Q: How does an antibody grip a site where exposed strand backbone lies among acidic and basic side chains? That is the problem posed by the bacterial protein YbeD.

The target: MRHIEGKPDISYPCQWEYRIIGQNQHAIEHIVGDILQKPYRLEIKNHSHKGTFVSMHLITSVDNEEERNAIFAKLCEHDEIKMVL

The starting Fv: VH: QVQLVESGGGVVRPGRSLRLSCAASGFTFSSYGMNWVRQAPGKGLEWVAYINKFGDEKYYRDSVKGRFTISRDDSKNTLYLQMNSLRTEDTAVYYCARLHKERVTSSLYALYMDVWGLGTTVTVSS VL: DIVMTQSPLSLSVTPGEPASISCRSSQSVPEVQDEAFLDWYLQKPGHSPQLLIYLASYRFSGVPDRFSGSGSGTEYTLKISRVEAEDVGVYYCMQYGENQYTFGQGTKLEIK

Co-folded model of the target and the binder:
Amino acid sequence: MRHIEGKPDISYPCQWEYRIIGQNQHAIEHIVGDILQKPYRLEIKNHSHKGTFVSMHLITSVDNEEERNAIFAKLCEHDEIKMVL
Amino acid sequence: QVQLVESGGGVVRPGRSLRLSCAASGFTFSSYGMNWVRQAPGKGLEWVAYINKFGDEKYYRDSVKGRFTISRDDSKNTLYLQMNSLRTEDTAVYYCARLHKERVTSSLYALYMDVWGLGTTVTVSS
Amino acid sequence: DIVMTQSPLSLSVTPGEPASISCRSSQSVPEVQDEAFLDWYLQKPGHSPQLLIYLASYRFSGVPDRFSGSGSGTEYTLKISRVEAEDVGVYYCMQYGENQYTFGQGTKLEIK
């Protein structure tokens, strides 16, 4: 069977990980808490070499692609969040 | 003392409307998402509706969608449930419950209904 | 549709004896790294529901350690190691998924 590129076949519900990069850990924690309406994990993973940026991993269950994308979009709406991967 | 007190229940005929209120005290109401949960006489618990702390996300059980509207007024510390086109199967005690967020470990965050109101009774009978 | 099935629907227990209540979900309960979105509530006669267990196994503040929860996937269990008279009431499991809360039908616990 051929591999289908661009959109993997995902079985929902599933766990999804967002990498969140910004300058203020407390602001990121607050923003995530405002967005998530279910249990989640939020871990600090890295600080940048100069301590200017922090990388945090958000893990939660997502019920479908629409929710997965909605969480991504809500995270991106905040200036305190510089990048979401 | 954290407290939720429902009011606005009553006896109405099918097709009529009621508005339930849930008065919050002893905590910062605007920091919490809220649920309505109901219980028909002699029956189990049934979730009805959810509203987030900002009031901009709302979810409903399918059987009430389009008939019921959850809302909140943070200046009055009050949660509402507007119930239109009432049916006999809507007969129940209605509870409000607050959703509390707890940091359980260094990374794990839980969300649960930690405080419940006393309930208000709605009877829809022909 | 998500369905939560409790077993037994009623049980009668001699004080000091253990009790076990199971809850089965029609679909795998959503989870984050082995923490399932499954809670247990007790409704004592004439009272509002009260939280006992959240995330399948965490006891809520003030809940005695004779209460414990376990399970994964579609199967969950609430155990009471030594039933006391104050434990009488109806026990509900509940999951969160698909933007909704789904309760089991309840298990009535009585004292023999």

A: By matching hydrogen bonds, charge and shape. Every structure and outcome here comes from comparing computed models, not from measurement. Antibody residues carry HC or LC for heavy or light chain, numbered sequentially along each; unprefixed residues are YbeD's.

Q: HC Glu57 forms a salt bridge with Lys74. Does HC Glu57→Ser favour binding or disfavour it?

A: The prediction disfavours it. Serine makes no lasting contact, so losing the charge pair is the likely cost.

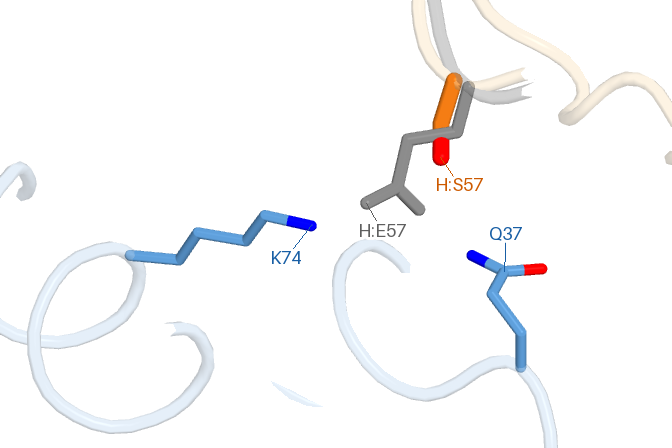
HC Glu57→Ser near Gln37 and Lys74, with the old side chain gray, the new orange and target residues blue. Dashes in these pictures mark polar contacts in a single prediction; the text goes by what most predictions agree on, which may be fewer bonds.

Q: HC Tyr109 lies against Tyr40, backbone bonded to backbone. Would HC Tyr109→Trp be an upgrade?

A: No, more of a wash, as modelled. Tryptophan keeps both contacts and reaches Leu42. The backbone pairing may matter more than ring size.

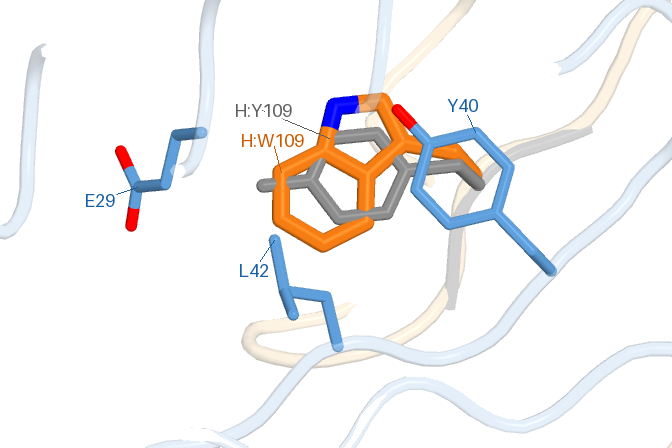
HC Tyr109→Trp with Glu29, Tyr40 and Leu42.

Q: HC Ser107 hydrogen-bonds to Arg41, pairs with Leu42's backbone and touches Glu43. How does HC Ser107→Arg rank against the current lead?

A: The lead is predicted to bind more strongly. Arginine gains a salt bridge to Glu43 but gives up the Arg41 bond, apparently a poor trade.

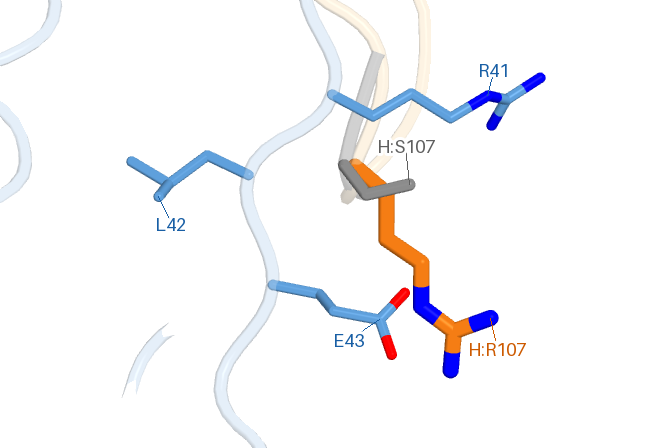
HC Ser107→Arg with Arg41, Leu42 and Glu43.

Q: LC Pro30 grazes Ser61 and Asp63, while LC Phe37 rests on Lys38, Pro39 and Ser61. With LC Pro30→His/LC Phe37→Tyr, does binding drop?

A: Yes, predicted binding drops. Histidine meets Pro13 and hydrogen-bonds to Asp63; tyrosine adds bonds to Thr60 and the Pro39 and Ser61 backbones. These may not repay stripping water from polar groups, though neither mutation is isolated.

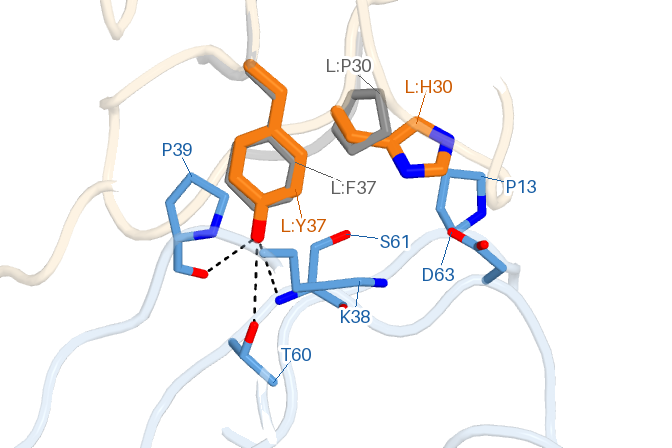
LC Pro30→His/LC Phe37→Tyr with Pro13, Pro39, Thr60, Ser61 and Asp63.

Q: HC Tyr59, in CDR-H2, has no stable target contact. Does HC Tyr59→Met favour binding?

A: It strongly disfavours it, by prediction. The mutant cannot be placed reliably on YbeD, so contacts offer no explanation.

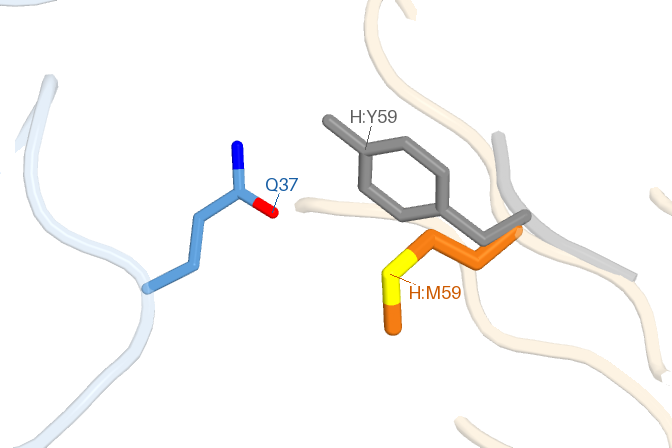
HC Tyr59→Met near Gln37, overlaid on the earlier design's pose.

Q: LC Gln33 hydrogen-bonds to Gln15 and Arg41 and leans on Ile59. Suppose it changes along with that same tyrosine: is HC Tyr59→Asp/LC Gln33→Tyr an upgrade?

A: No, a predicted wash. Aspartate stays off the target, and the new tyrosine keeps the packing and backbone bond to Gln15 but loses the Arg41 bond. The two mutations could be masking each other.

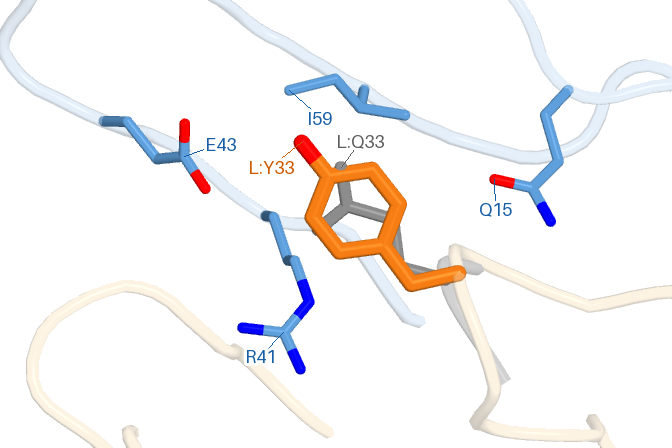
LC Gln33→Tyr with Gln15, Arg41, Glu43 and Ile59.

Q: Back at the Lys74 salt bridge, which binds more strongly, HC Glu57→Tyr or the current lead?

A: The lead, in the models. Tyrosine touches and hydrogen-bonds to Lys74, but like serine it is neutral, suggesting that the charge matters.

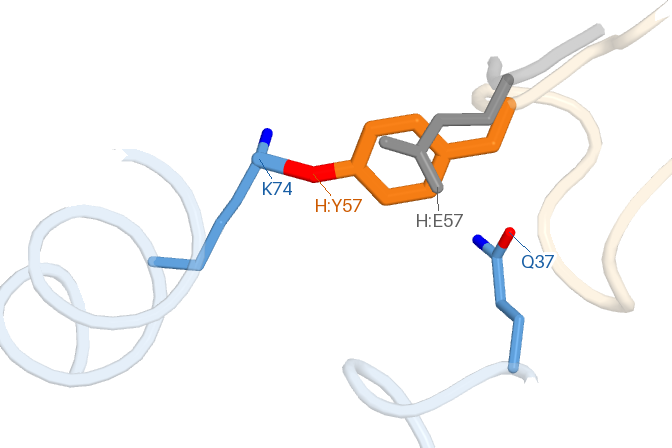
HC Glu57→Tyr with Gln37 and Lys74.

Q: LC Pro30 skims Ser61 and Asp63, and LC Glu98's backbone bonds to Asp63. Does binding drop with LC Pro30→Tyr/LC Glu98→His?

A: Yes, it is expected to. Tyrosine covers Pro13 and Ser61 and bonds to Asp63, while histidine loses the backbone bond. Either that loss or the bulk replacing proline could be responsible.

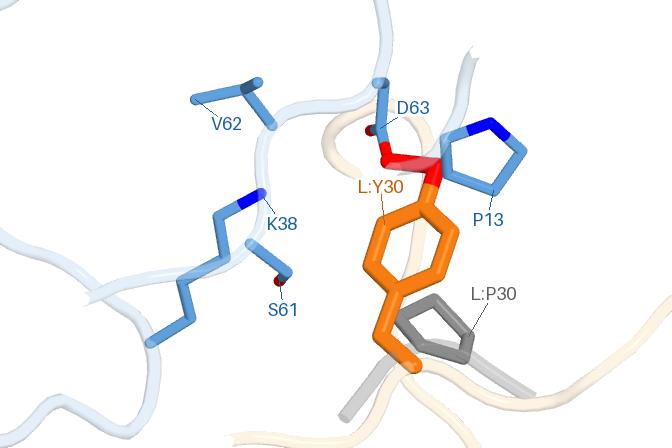
LC Pro30→Tyr with Pro13, Ser61 and Asp63.

Q: HC Lys101, in CDR-H3, bonds to Gly33's backbone and lies against Gly33 and Tyr40. Does HC Lys101→Gln favour binding or disfavour it?

A: It favours it greatly in the prediction, and this mutant becomes the current lead. Glutamine keeps the Gly33 contacts and adds none, so contacts alone don't explain the gain. Perhaps a neutral amide is easier to bury here than a charge.

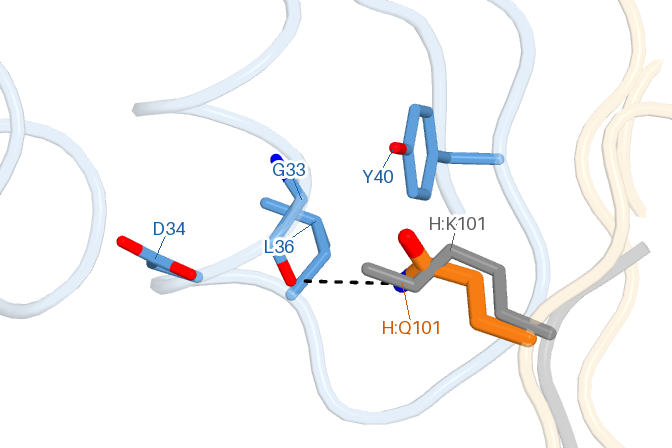
HC Lys101→Gln with Gly33, Asp34, Leu36 and Tyr40.

Q: LC Glu31 only brushes Gln15 and Ser61, as LC Gly97 does Asp63. Would LC Glu31→Asp/LC Gly97→Ser be an upgrade?

A: Yes, a predicted upgrade, and both join the current lead. Aspartate bonds to Gln15 through backbone and side chain, serine still hardly meets Asp63, and HC Gln101 gains a bond to Tyr40. The shorter acid may fit better, but the credit belongs to the pair.

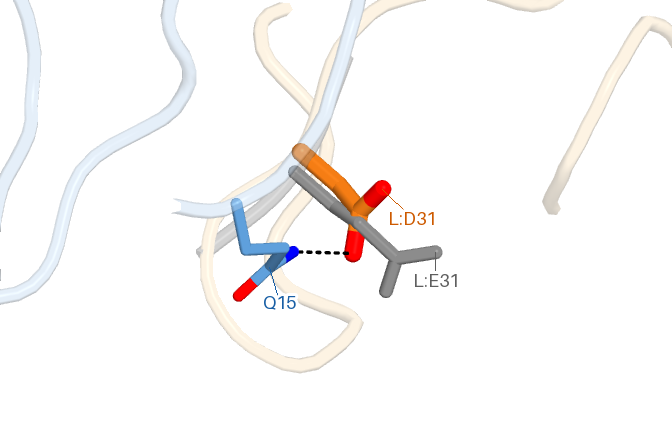
LC Glu31→Asp with Gln15.

Q: HC Ser107 still contacts Arg41, Leu42 and Glu43. How does HC Ser107→Arg rank against this lead?

A: The lead again has stronger modelled binding. Arginine bridges to Glu43 but replaces the Arg41 hydrogen bond with a nearby like charge, which probably repels.

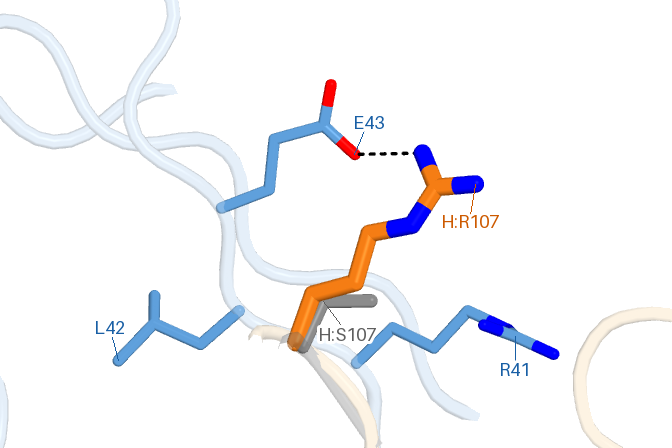
HC Ser107→Arg beside Arg41, Leu42 and Glu43.

Q: HC Tyr59 now grazes Gln37. Does binding drop with HC Tyr59→Asn?

A: Yes, predicted binding falls sharply. Asparagine grazes Gln37 too, leaving the loss unexplained by contacts.

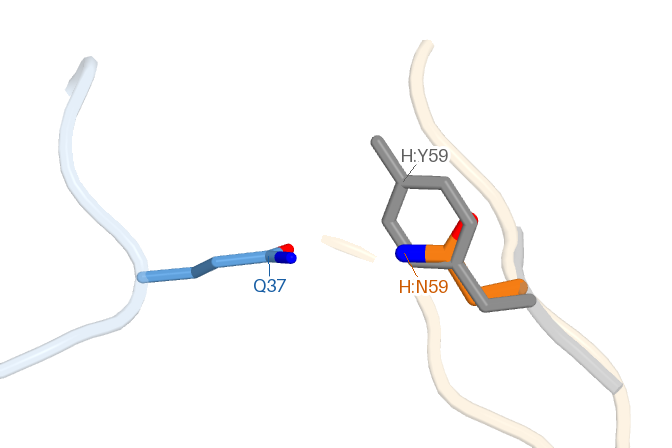
HC Tyr59→Asn with Gln37.

Q: LC Glu98 touches Asp63 and bonds to it through its own backbone. Does LC Glu98→Met favour binding or disfavour it?

A: Neither, the models suggest. Methionine keeps both contacts, which presumably need no acidic side chain.

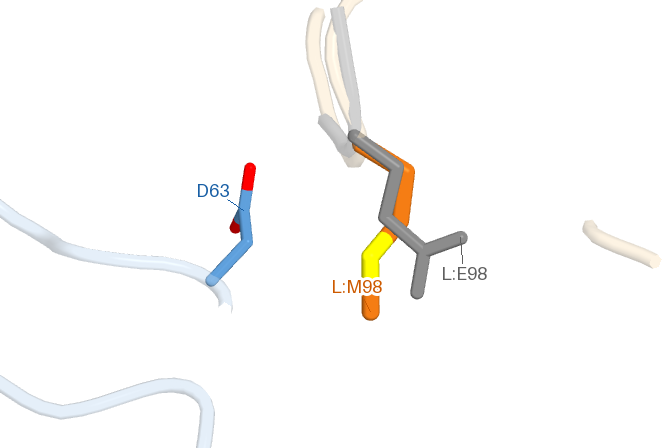
LC Glu98→Met with Asp63.

Q: HC Leu108 rests on Arg41, and LC Phe37 on Lys38, Pro39 and Ser61. Suppose someone swaps in HC Leu108→Phe/LC Phe37→Tyr. An upgrade?

A: No, a large predicted downgrade, with no dependable bound arrangement to inspect. The larger side chains might crowd the interface, but neither can be blamed alone.

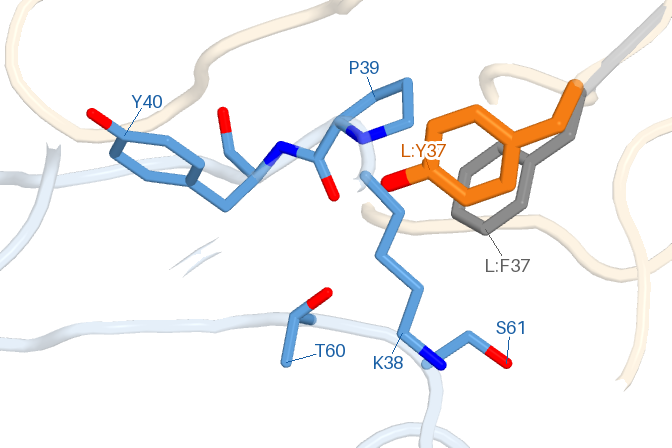
LC Phe37→Tyr overlaid on the earlier design's pose, with Lys38, Pro39, Thr60 and Ser61.

Q: HC Thr105 just reaches Arg41, where HC Leu108 rests. Which binds more strongly, HC Thr105→Ile/HC Leu108→Asn or the current lead?

A: The lead, by a wide computed margin. Isoleucine makes no stable contact. Asparagine bonds to Arg41, but HC Ser107 loses its own bond there, and LC Val32 loses its packing with Pro39 and Arg41. Leucine may help organise this cluster, though both mutations are suspects.

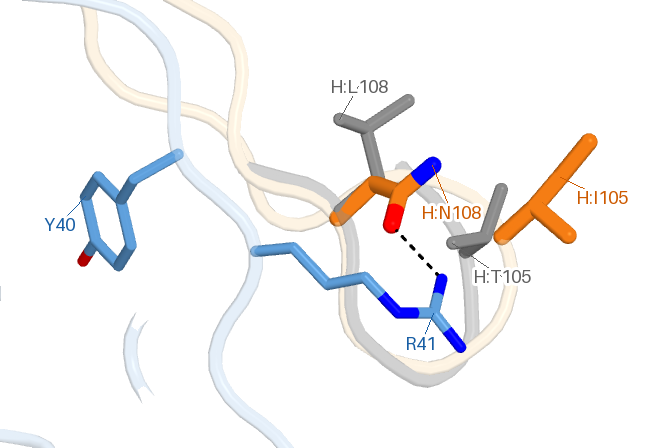
HC Thr105→Ile/HC Leu108→Asn with Tyr40 and Arg41.

Q: LC Val32 nestles among Pro39, Tyr40, Arg41 and Ile59, and LC Ser97 skims Asp63. Does binding drop with LC Val32→Ile/LC Ser97→Gly?

A: Yes, in the prediction. Isoleucine trades Arg41 and Ile59 for Thr60 and Ser61, while glycine still skims Asp63. Side-chain bonds from LC Asp31 to Gln15 and HC Gln101 to Tyr40 vanish, so either mutation may shift the loops.

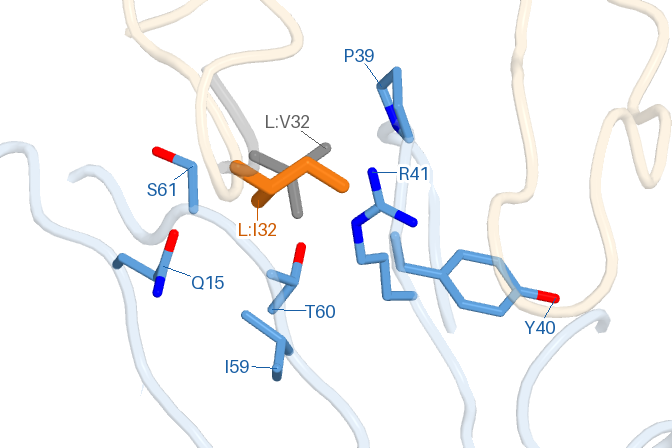
LC Val32→Ile with Pro39, Tyr40, Arg41, Ile59, Thr60 and Ser61.

Q: HC Phe54 lies against Asp34. Does HC Phe54→Asn favour binding or disfavour it?

A: Neither, as computed. Asparagine loses that contact, suggesting that a ring against this acid adds little.

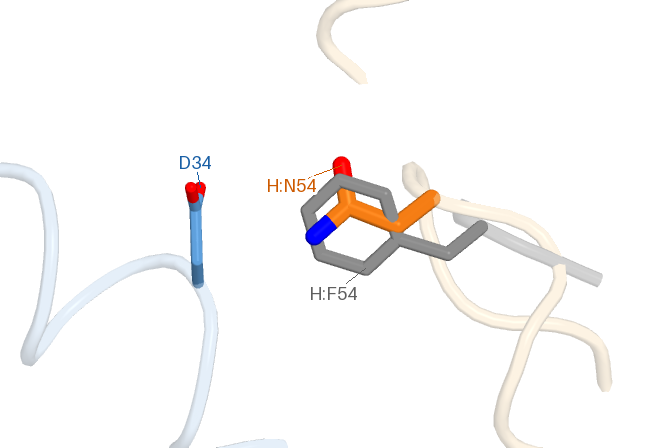
HC Phe54→Asn with Asp34.

Q: Which design comes out best overall?

A: The one carrying HC Lys101→Gln/LC Glu31→Asp/LC Gly97→Ser, predicted to bind far better than the start, with a confidently modelled interface.

Its sequence: VH: QVQLVESGGGVVRPGRSLRLSCAASGFTFSSYGMNWVRQAPGKGLEWVAYINKFGDEKYYRDSVKGRFTISRDDSKNTLYLQMNSLRTEDTAVYYCARLHQERVTSSLYALYMDVWGLGTTVTVSS VL: DIVMTQSPLSLSVTPGEPASISCRSSQSVPDVQDEAFLDWYLQKPGHSPQLLIYLASYRFSGVPDRFSGSGSGTEYTLKISRVEAEDVGVYYCMQYSENQYTFGQGTKLEIK

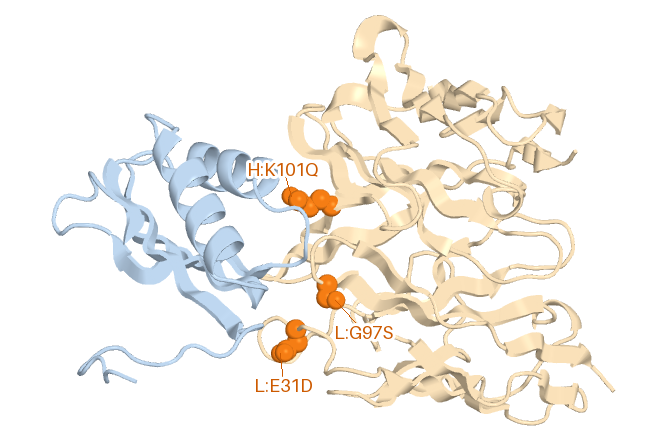
The final complex, with YbeD pale blue, the antibody pale orange and the mutated side chains as orange spheres.

Q: What does this target want from a binder?

A: The predictions favour backbone pairing from HC Ser107 and HC Tyr109 to Leu42 and Tyr40, with Arg41 held by that small serine, nonpolar HC Leu108 and LC Val32, and acidic LC Glu35. LC Phe37 covers Lys38 and Pro39. Around this core they favour a neutral amide at HC 101, an acid at HC 57 facing Lys74, and LC Asp31 facing Gln15, together with LC Ser97. HC Lys53 keeps its salt bridge to Asp34.

HC 54, HC 109 and LC 98 each tolerate a substitution. The models discourage arginine at HC 107, methionine or asparagine at HC 59, and the paired changes involving LC Pro30, LC Val32, LC Phe37 or HC Leu108. Extra contacts alone do not reliably improve predicted binding here.